Designing an antibody against a phage tail assembly protein

The starting design is an antibody Fv, a pair of heavy-chain and light-chain variable domains, that sits along a helical stretch near the C-terminus of a phage tail assembly protein from Nitrobacteraceae. All structures and binding changes here are computed predictions, not observations.

The target sequence: MTGPVMEVQLTQPVNIDGVAYDKLAVASLDAIARFNTAGPERVLLSMSRVFGVPRRVIRHLTNEDTQRAGDLIVQFLNDAARASRQFEI

The starting design: VH: QVQLVQSGAEVRKPGASVTVSCKTSGYTFTVYHIVWVRQAPGQGLEWMGVIGAHSGNTYFAQKFKGRVTLTRDTSTSTVFMELSSLRSDDTAIYYCARENLIFLRGGVYQAIVFWGQGTLVTVSS VL: DIVMTQSPLSLPVTPGEAASISCRSSQSLLSSSGHNYLDWYLQKPGQSPQLLIYLASKRFTGVPHRFSGSGSGTEFTLKISRVEAEDVGVYYCMQGIGLDTFGQGTKVEIK

Here is the predicted structure of the unmutated complex.
């Protein structure tokens, strides 16, 4: 058992420099924890770090696949925020 | 447009259980948490618990631990609240509600923004 | 259990007058990150509640500027600078530092 689902299948695969990407899998939980939402280029760089893929892969995602990848990240952030409340009391 | 549509009114006898459903639409179901709040007639709001739609993780107010169960069905974008061992003082309107995420420096805050229409549960002997 | 205590519980007002509602918590709501985890909600007659203020002082989108929140730690205030007829209803504070709890509510009504 590898744990919870941590990947997104792309509806439109991306080909960059001869490498095909048909899914995005979380490569770094640290990168999720450090996710920077302060502008489109910082978001793009953060996503590249989370999934361990070149920035050009993220840049070439469809709007739909970008949203689906973002939703996965937000789900982890949301769960972490809820869990952290237990340590404040 | 975000909507939370709850199942209809219920009447139960003491000792029974009740389940209220909350069907969501207009957003990606798995992204946000769903909170349950109740309000007895003429009384204030009472927070009951929360479920993460993606993880299924639940947190409950101490008063309700052991009597309330929260579940979800991601294929239908629906959350279910079951309250067991009903008493007459469980008569209330039960709301489901969705939290929004508010991004802060160094973290995320959650506040309740979207509410269902409420479901009256009447427990009468 | 964090107890939230509102005062007054009933607040009759004349339209155009200011209104002020207090909320006190049994424990500090100031998080380790420096934010006060206190929200204000309004429930108008016959409606579901709606968010007015989050993090003690921040107005939610679309909330009129006549609503303002202040306070820190254990004491918080909601002010309405000039009450309008549409502002009637029950106002609740809610803490989010632990498992959420609501105050008892303050009923604002036109005199």

Numbering runs sequentially along each chain and follows no antibody scheme. At one end of the site, heavy-chain CDR-H1 meets the target's Asp71, Val74 and Gln75. In the middle, the three heavy-chain loops gather around the target's Asn78, Asp79 and Arg82, while heavy-chain Phe103 reaches Thr37 in a target loop. The light chain covers the far end, at the target's Arg85 and Glu88.

1. Q: How does heavy-chain Y59S + E99D + light-chain G96D compare with the starting design? A: It is predicted to perform far worse. Heavy-chain Tyr59 in CDR-H2 rests against the target's Arg82 and Gln86, and heavy-chain Glu99 in CDR-H3 forms a salt bridge with that arginine. Light-chain Gly96 in CDR-L3 makes a backbone hydrogen bond to the target's Arg85. The variant has no reliable modelled pose, and the loss cannot be assigned to any one change.

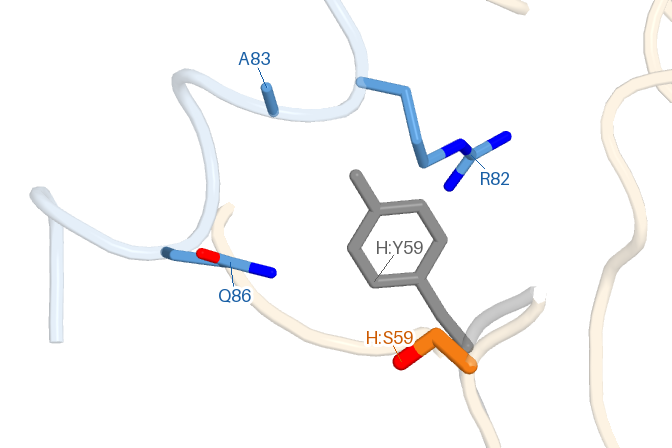
Heavy-chain Y59S is overlaid on the earlier pose, with the old side chain gray, the new one orange, and the target's Arg82, Ala83 and Gln86 blue. Dashes in these pictures mark polar contacts in a single prediction; the text counts only contacts that most of the models share.

2. Q: What does heavy-chain E99P do to target engagement? A: Engagement is predicted to be much weaker. Proline has no charge with which to replace the salt bridge to the target's Arg82, and it restricts the backbone. Either could matter, but the variant cannot be placed on the target with confidence.

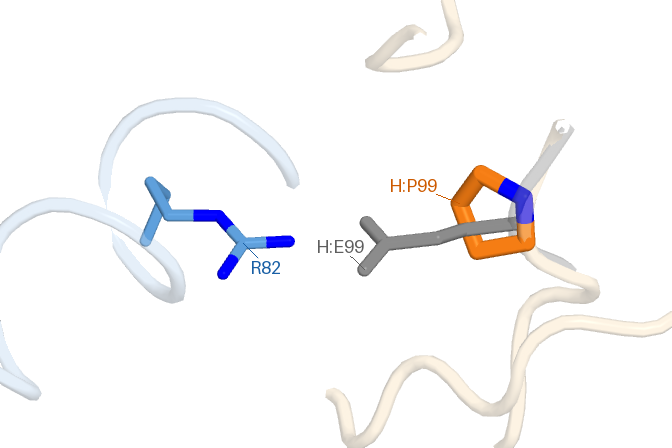
Heavy-chain E99P is overlaid on the earlier pose beside the target's Arg82.

3. Q: Does heavy-chain Q110F favour binding or disfavour it? A: It strongly disfavours predicted binding. This CDR-H3 glutamine hydrogen-bonds to both the backbone and the side chain of the target's Asn78. A phenyl ring is bulkier and can make neither bond, which is a plausible explanation, though no dependable pose shows it.

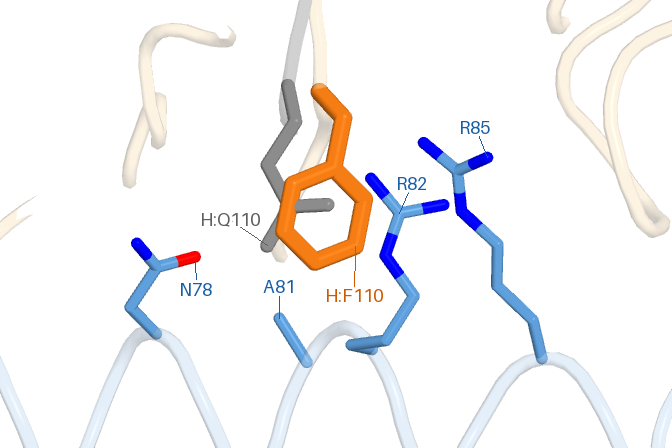
Heavy-chain Q110F is overlaid on the earlier pose among the target's Asn78, Ala81, Arg82 and Arg85.

4. Q: If heavy-chain Y32P + Y59L + light-chain G96R were built, would it beat the starting design? A: Probably not; it is expected to fall far short. Heavy-chain Tyr32 only grazes the target's Asn78, but proline could distort CDR-H1. Leucine removes the ring lying against the target's Arg82, and the new light-chain arginine brings positive charge to a position beside the target's Arg85. Without a trustworthy pose, all three remain suspects.

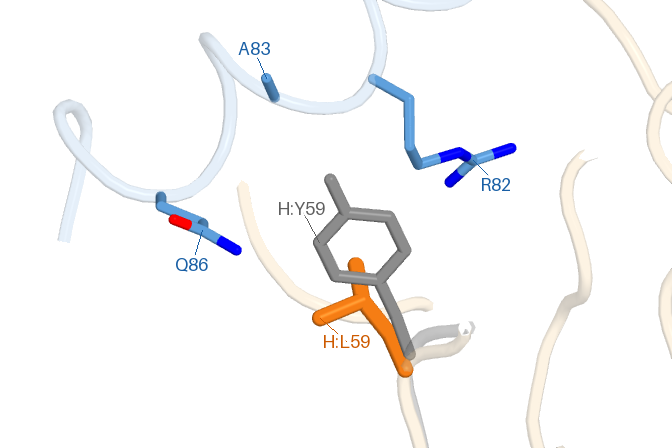
Heavy-chain Y59L is overlaid on the earlier pose near the target's Arg82, Ala83 and Gln86.

5. Q: Does heavy-chain E99L raise, lower or preserve binding? A: It sharply lowers predicted binding, and no convincing pose emerges. Leucine is close to glutamate in size and lacks proline's backbone restriction, so the missing charge opposite the target's Arg82 looks the likely cause.

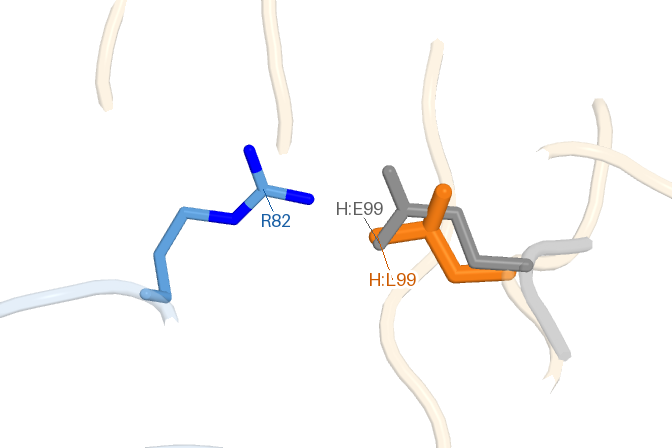
Heavy-chain E99L is overlaid on the earlier pose next to the target's Arg82.

6. Q: Relative to the starting design, is heavy-chain E99D a tighter or a looser binder? A: It is predicted to be far looser, with an uncertain pose. Aspartate keeps the negative charge but is one methylene shorter. The salt bridge to the target's Arg82 therefore seems to need reach as well as charge.

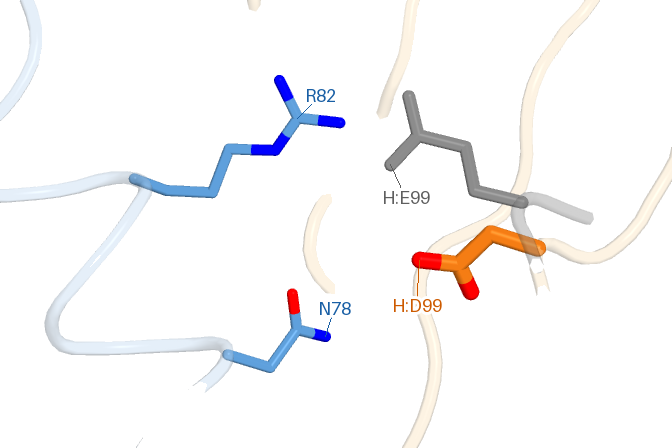
Heavy-chain E99D is shown with the target's Asn78 and Arg82.

7. Q: How does light-chain G98M measure up to the best design so far, still the starting one? A: It is predicted to underperform. This CDR-L3 glycine lightly touches the target's Arg85 and Ile89. Methionine may crowd that spot or disturb a loop shape that glycine allows, but the variant's pose is too uncertain to tell.

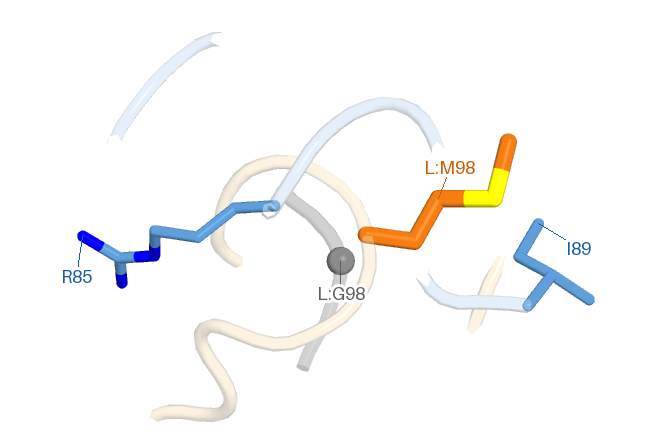
Light-chain G98M is shown with the target's Arg85 and Ile89.

8. Q: What follows for target engagement from heavy-chain H54N? A: Engagement is predicted to be stronger, and the change is carried forward. The CDR-H2 histidine lies against the target's Gln75, and asparagine keeps that contact while adding the target's Pro4. Elsewhere, heavy-chain His33 gains a hydrogen bond to the target's Arg82, and heavy-chain Phe103 meets the target's Val74. The smaller polar side chain may let the loops settle more closely.

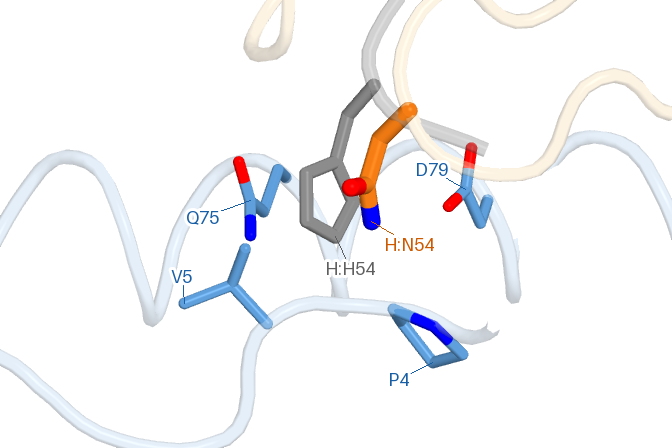
Heavy-chain H54N is shown with the target's Pro4, Val5, Gln75 and Asp79.

9. Q: Is binding favoured or disfavoured by heavy-chain G52K + E99W + light-chain I97Q? A: It is heavily disfavoured in the prediction, which offers no reliable pose. Heavy-chain Gly52 brushes the target's Asp79, and light-chain Ile97 leans on the target's Glu88. Tryptophan removes the salt bridge to the target's Arg82, which the earlier steps suggest could be enough to explain the loss, although the other changes may contribute.

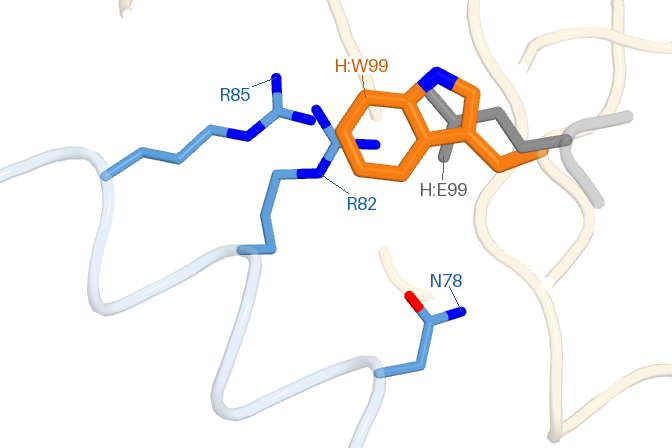
Heavy-chain E99W is overlaid on the earlier pose among the target's Asn78, Arg82 and Arg85.

10. Q: Would a variant with heavy-chain V108T + light-chain I97L + D100S beat the best design so far? A: Probably not; its predicted binding is far poorer and its pose unsettled. Heavy-chain Val108 only skims the target's Leu77 and Ala81, and leucine is a mild replacement for the isoleucine beside the target's Glu88. Light-chain Asp100, however, forms a salt bridge with the target's Arg85 that serine cannot supply. That is the likeliest cause, though this step does not isolate it.

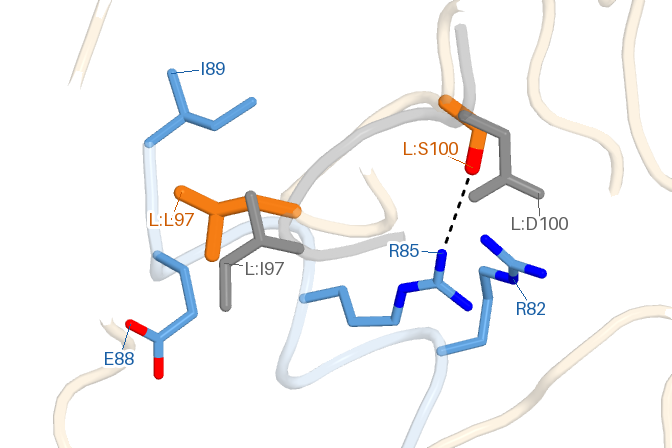
Light-chain I97L + D100S is shown with the target's Arg82, Arg85, Glu88 and Ile89.

11. Q: Is binding raised, lowered or preserved by heavy-chain H33Y? A: Predicted binding rises greatly, and the change is kept alongside heavy-chain H54N. This CDR-H1 histidine rests on the target's Asn78 and Arg82 and hydrogen-bonds to its Asp79 and Arg82. Tyrosine gives up the bond to Arg82, keeps one to Asp79, and lies against all three residues. Heavy-chain Tyr32 and Leu101 gain contact with the target's Val74 and Leu77 respectively, while heavy-chain Phe103 trades the target's Val74 for its Phe35. The longer aromatic side chain seems to fill the site better while still offering the aspartate a donor.

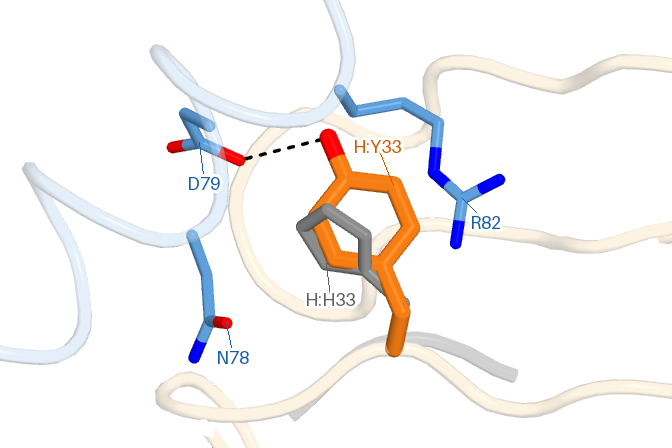
Heavy-chain H33Y is shown with the target's Asn78, Asp79 and Arg82.

12. Q: Does heavy-chain Y33F bind more tightly or more loosely than the best design so far? A: Far more loosely, by prediction. The ring still covers the target's Asn78, Asp79 and Arg82, but the hydrogen bond to Asp79 goes with the hydroxyl. Heavy-chain Phe103 also leaves the target's Phe35, and new contacts from heavy-chain Tyr59 and Val108 to the target's Gln86 and Ala81 do not compensate. Covering a carboxylate without giving it a hydrogen bond is probably costly.

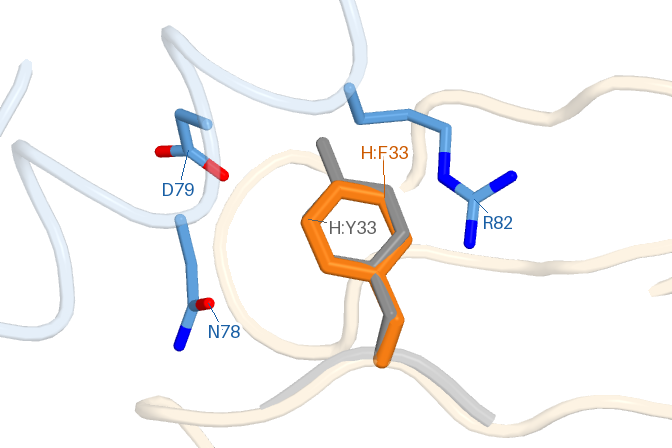
Heavy-chain Y33F is shown with the target's Asn78, Asp79 and Arg82.

13. Q: How does heavy-chain S55N + light-chain Y37R + I97L fare against the best design so far? A: It is predicted to outperform it, and all three changes are carried forward. Light-chain Leu97 keeps isoleucine's contact with the target's Glu88 and adds its Ile89. Heavy-chain Asn55, like the serine, hardly touches the target's Asp79. In CDR-L1, a tyrosine with no steady target contact gives way to an arginine near the target's Arg85, a pairing of like charges that does not explain a gain. Heavy-chain Asn54 and Gln110 gain hydrogen bonds to the target's Gln75 and Arg82 respectively, while heavy-chain Val108 loses its packing against the target's Leu77. The added contacts may account for the improvement, but no single change can claim it.

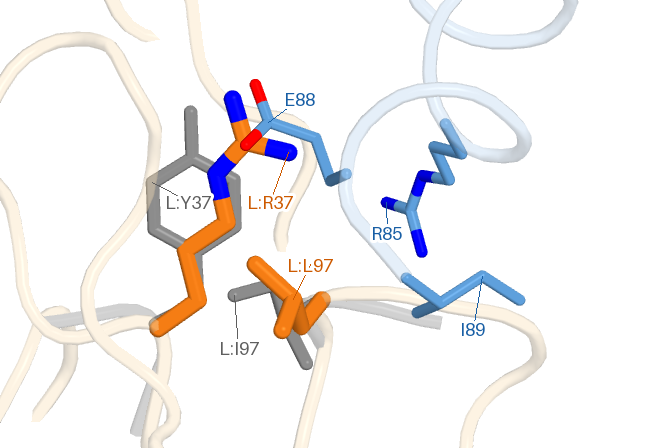
Light-chain I97L + Y37R is shown with the target's Arg85, Glu88 and Ile89.

14. Q: What happens to engagement with heavy-chain L101I + light-chain G98S + D100S? A: It is predicted to weaken greatly, leaving no credible pose. Heavy-chain Leu101 in CDR-H3 nestles against the target's Val74, Leu77 and Asn78, where isoleucine's branching may fit poorly. Light-chain Gly98 and Asp100 now both hold the target's Arg85, by a backbone hydrogen bond and a salt bridge. Losing that bridge again accompanies a large drop, but again among other changes.

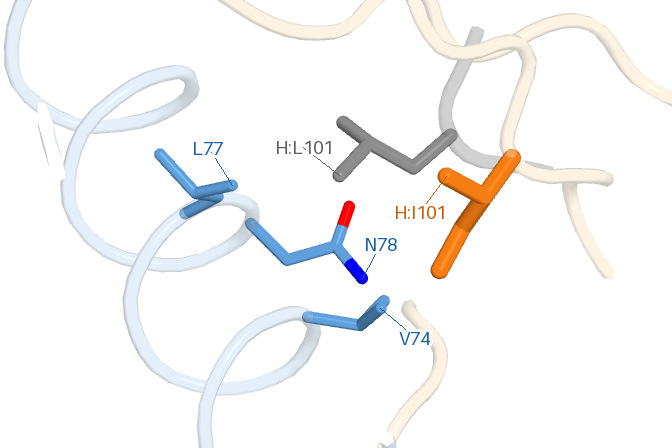
Heavy-chain L101I is overlaid on the earlier pose beside the target's Val74, Leu77 and Asn78.

15. Q: Does heavy-chain Y33W favour binding or disfavour it? A: Neither, it seems; predicted binding is about the same, and tyrosine stays. Tryptophan likewise covers the target's Asn78, Asp79 and Arg82 and hydrogen-bonds to Asp79, although heavy-chain Gln110 loses its packing against the target's Ala81 and its bond to Arg82. The indole NH apparently stands in for the hydroxyl, supporting the idea that this position suits a large ring with a donor.

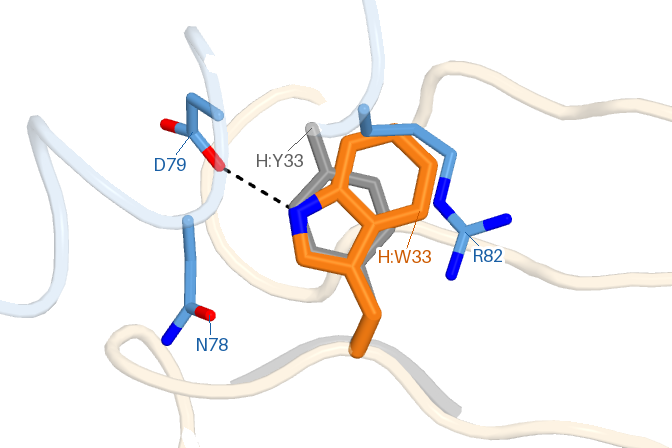
Heavy-chain Y33W is shown with the target's Asn78, Asp79 and Arg82.

16. Q: If heavy-chain V108T were built, would it beat the best design so far? A: Probably not; the two are expected to be about even, and valine stays. Both of these similarly shaped side chains only graze the target's Leu77 and Ala81 from CDR-H3. Heavy-chain Asn54 and Gln110 lose their bonds to the target's Gln75 and Arg82 at little apparent cost, so those bonds may matter less than step 13 suggests. With this change tolerated and light-chain I97L already included, suspicion for step 10 falls more firmly on light-chain D100S.

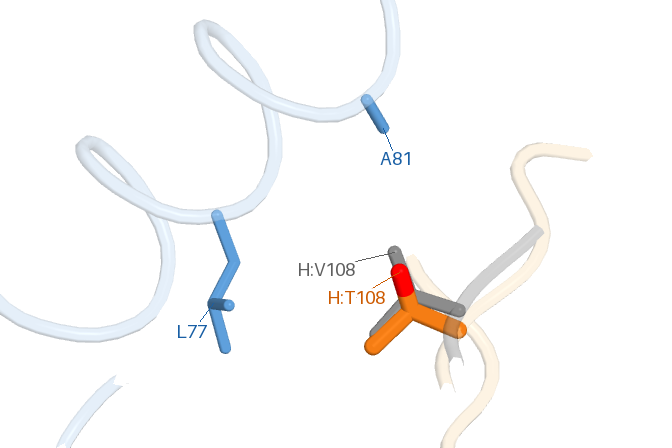
Heavy-chain V108T is shown with the target's Leu77 and Ala81.

The overall best is the design from step 13, which carries heavy-chain H33Y + H54N + S55N and light-chain Y37R + I97L. It is predicted to bind far better than the starting design, and its interface is modelled with confidence.

The final design: VH: QVQLVQSGAEVRKPGASVTVSCKTSGYTFTVYYIVWVRQAPGQGLEWMGVIGANNGNTYFAQKFKGRVTLTRDTSTSTVFMELSSLRSDDTAIYYCARENLIFLRGGVYQAIVFWGQGTLVTVSS VL: DIVMTQSPLSLPVTPGEAASISCRSSQSLLSSSGHNRLDWYLQKPGQSPQLLIYLASKRFTGVPHRFSGSGSGTEFTLKISRVEAEDVGVYYCMQGLGLDTFGQGTKVEIK

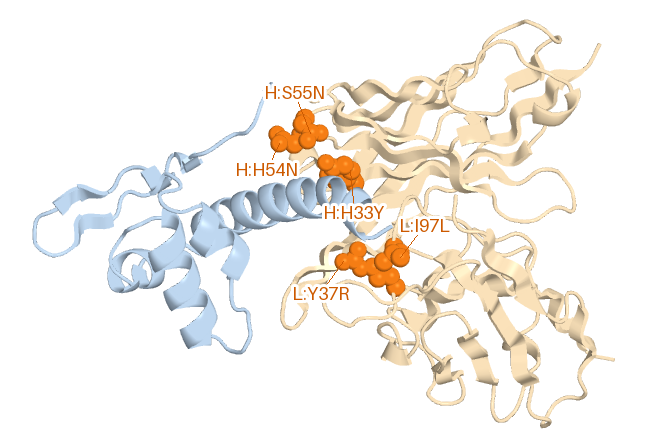
The whole final complex is shown with the target pale blue, the binder pale orange, and the side chains that differ from the start as orange spheres.

What, then, does this target want from a binder? The predictions favour well-placed polar partners along its helix. Heavy-chain position 99 needs glutamate opposite the target's Arg82, where even aspartate falls far short. Heavy-chain position 33 does best with tyrosine or tryptophan, large rings that donate a hydrogen bond to the target's Asp79. Glutamine at heavy-chain position 110 suits the target's Asn78, and asparagine at heavy-chain position 54 improves on histidine beside its Gln75. On the weaker evidence of combined changes, the predictions also favour light-chain Asp100 opposite the target's Arg85, heavy-chain Leu101 against its Val74 and Leu77, and light-chain Leu97 against its Ile89. They argue against shortening or neutralising the acids that face the target's arginines, replacing the central hydrogen-bonding side chains with phenylalanine, and putting a bulky residue such as methionine at light-chain Gly98.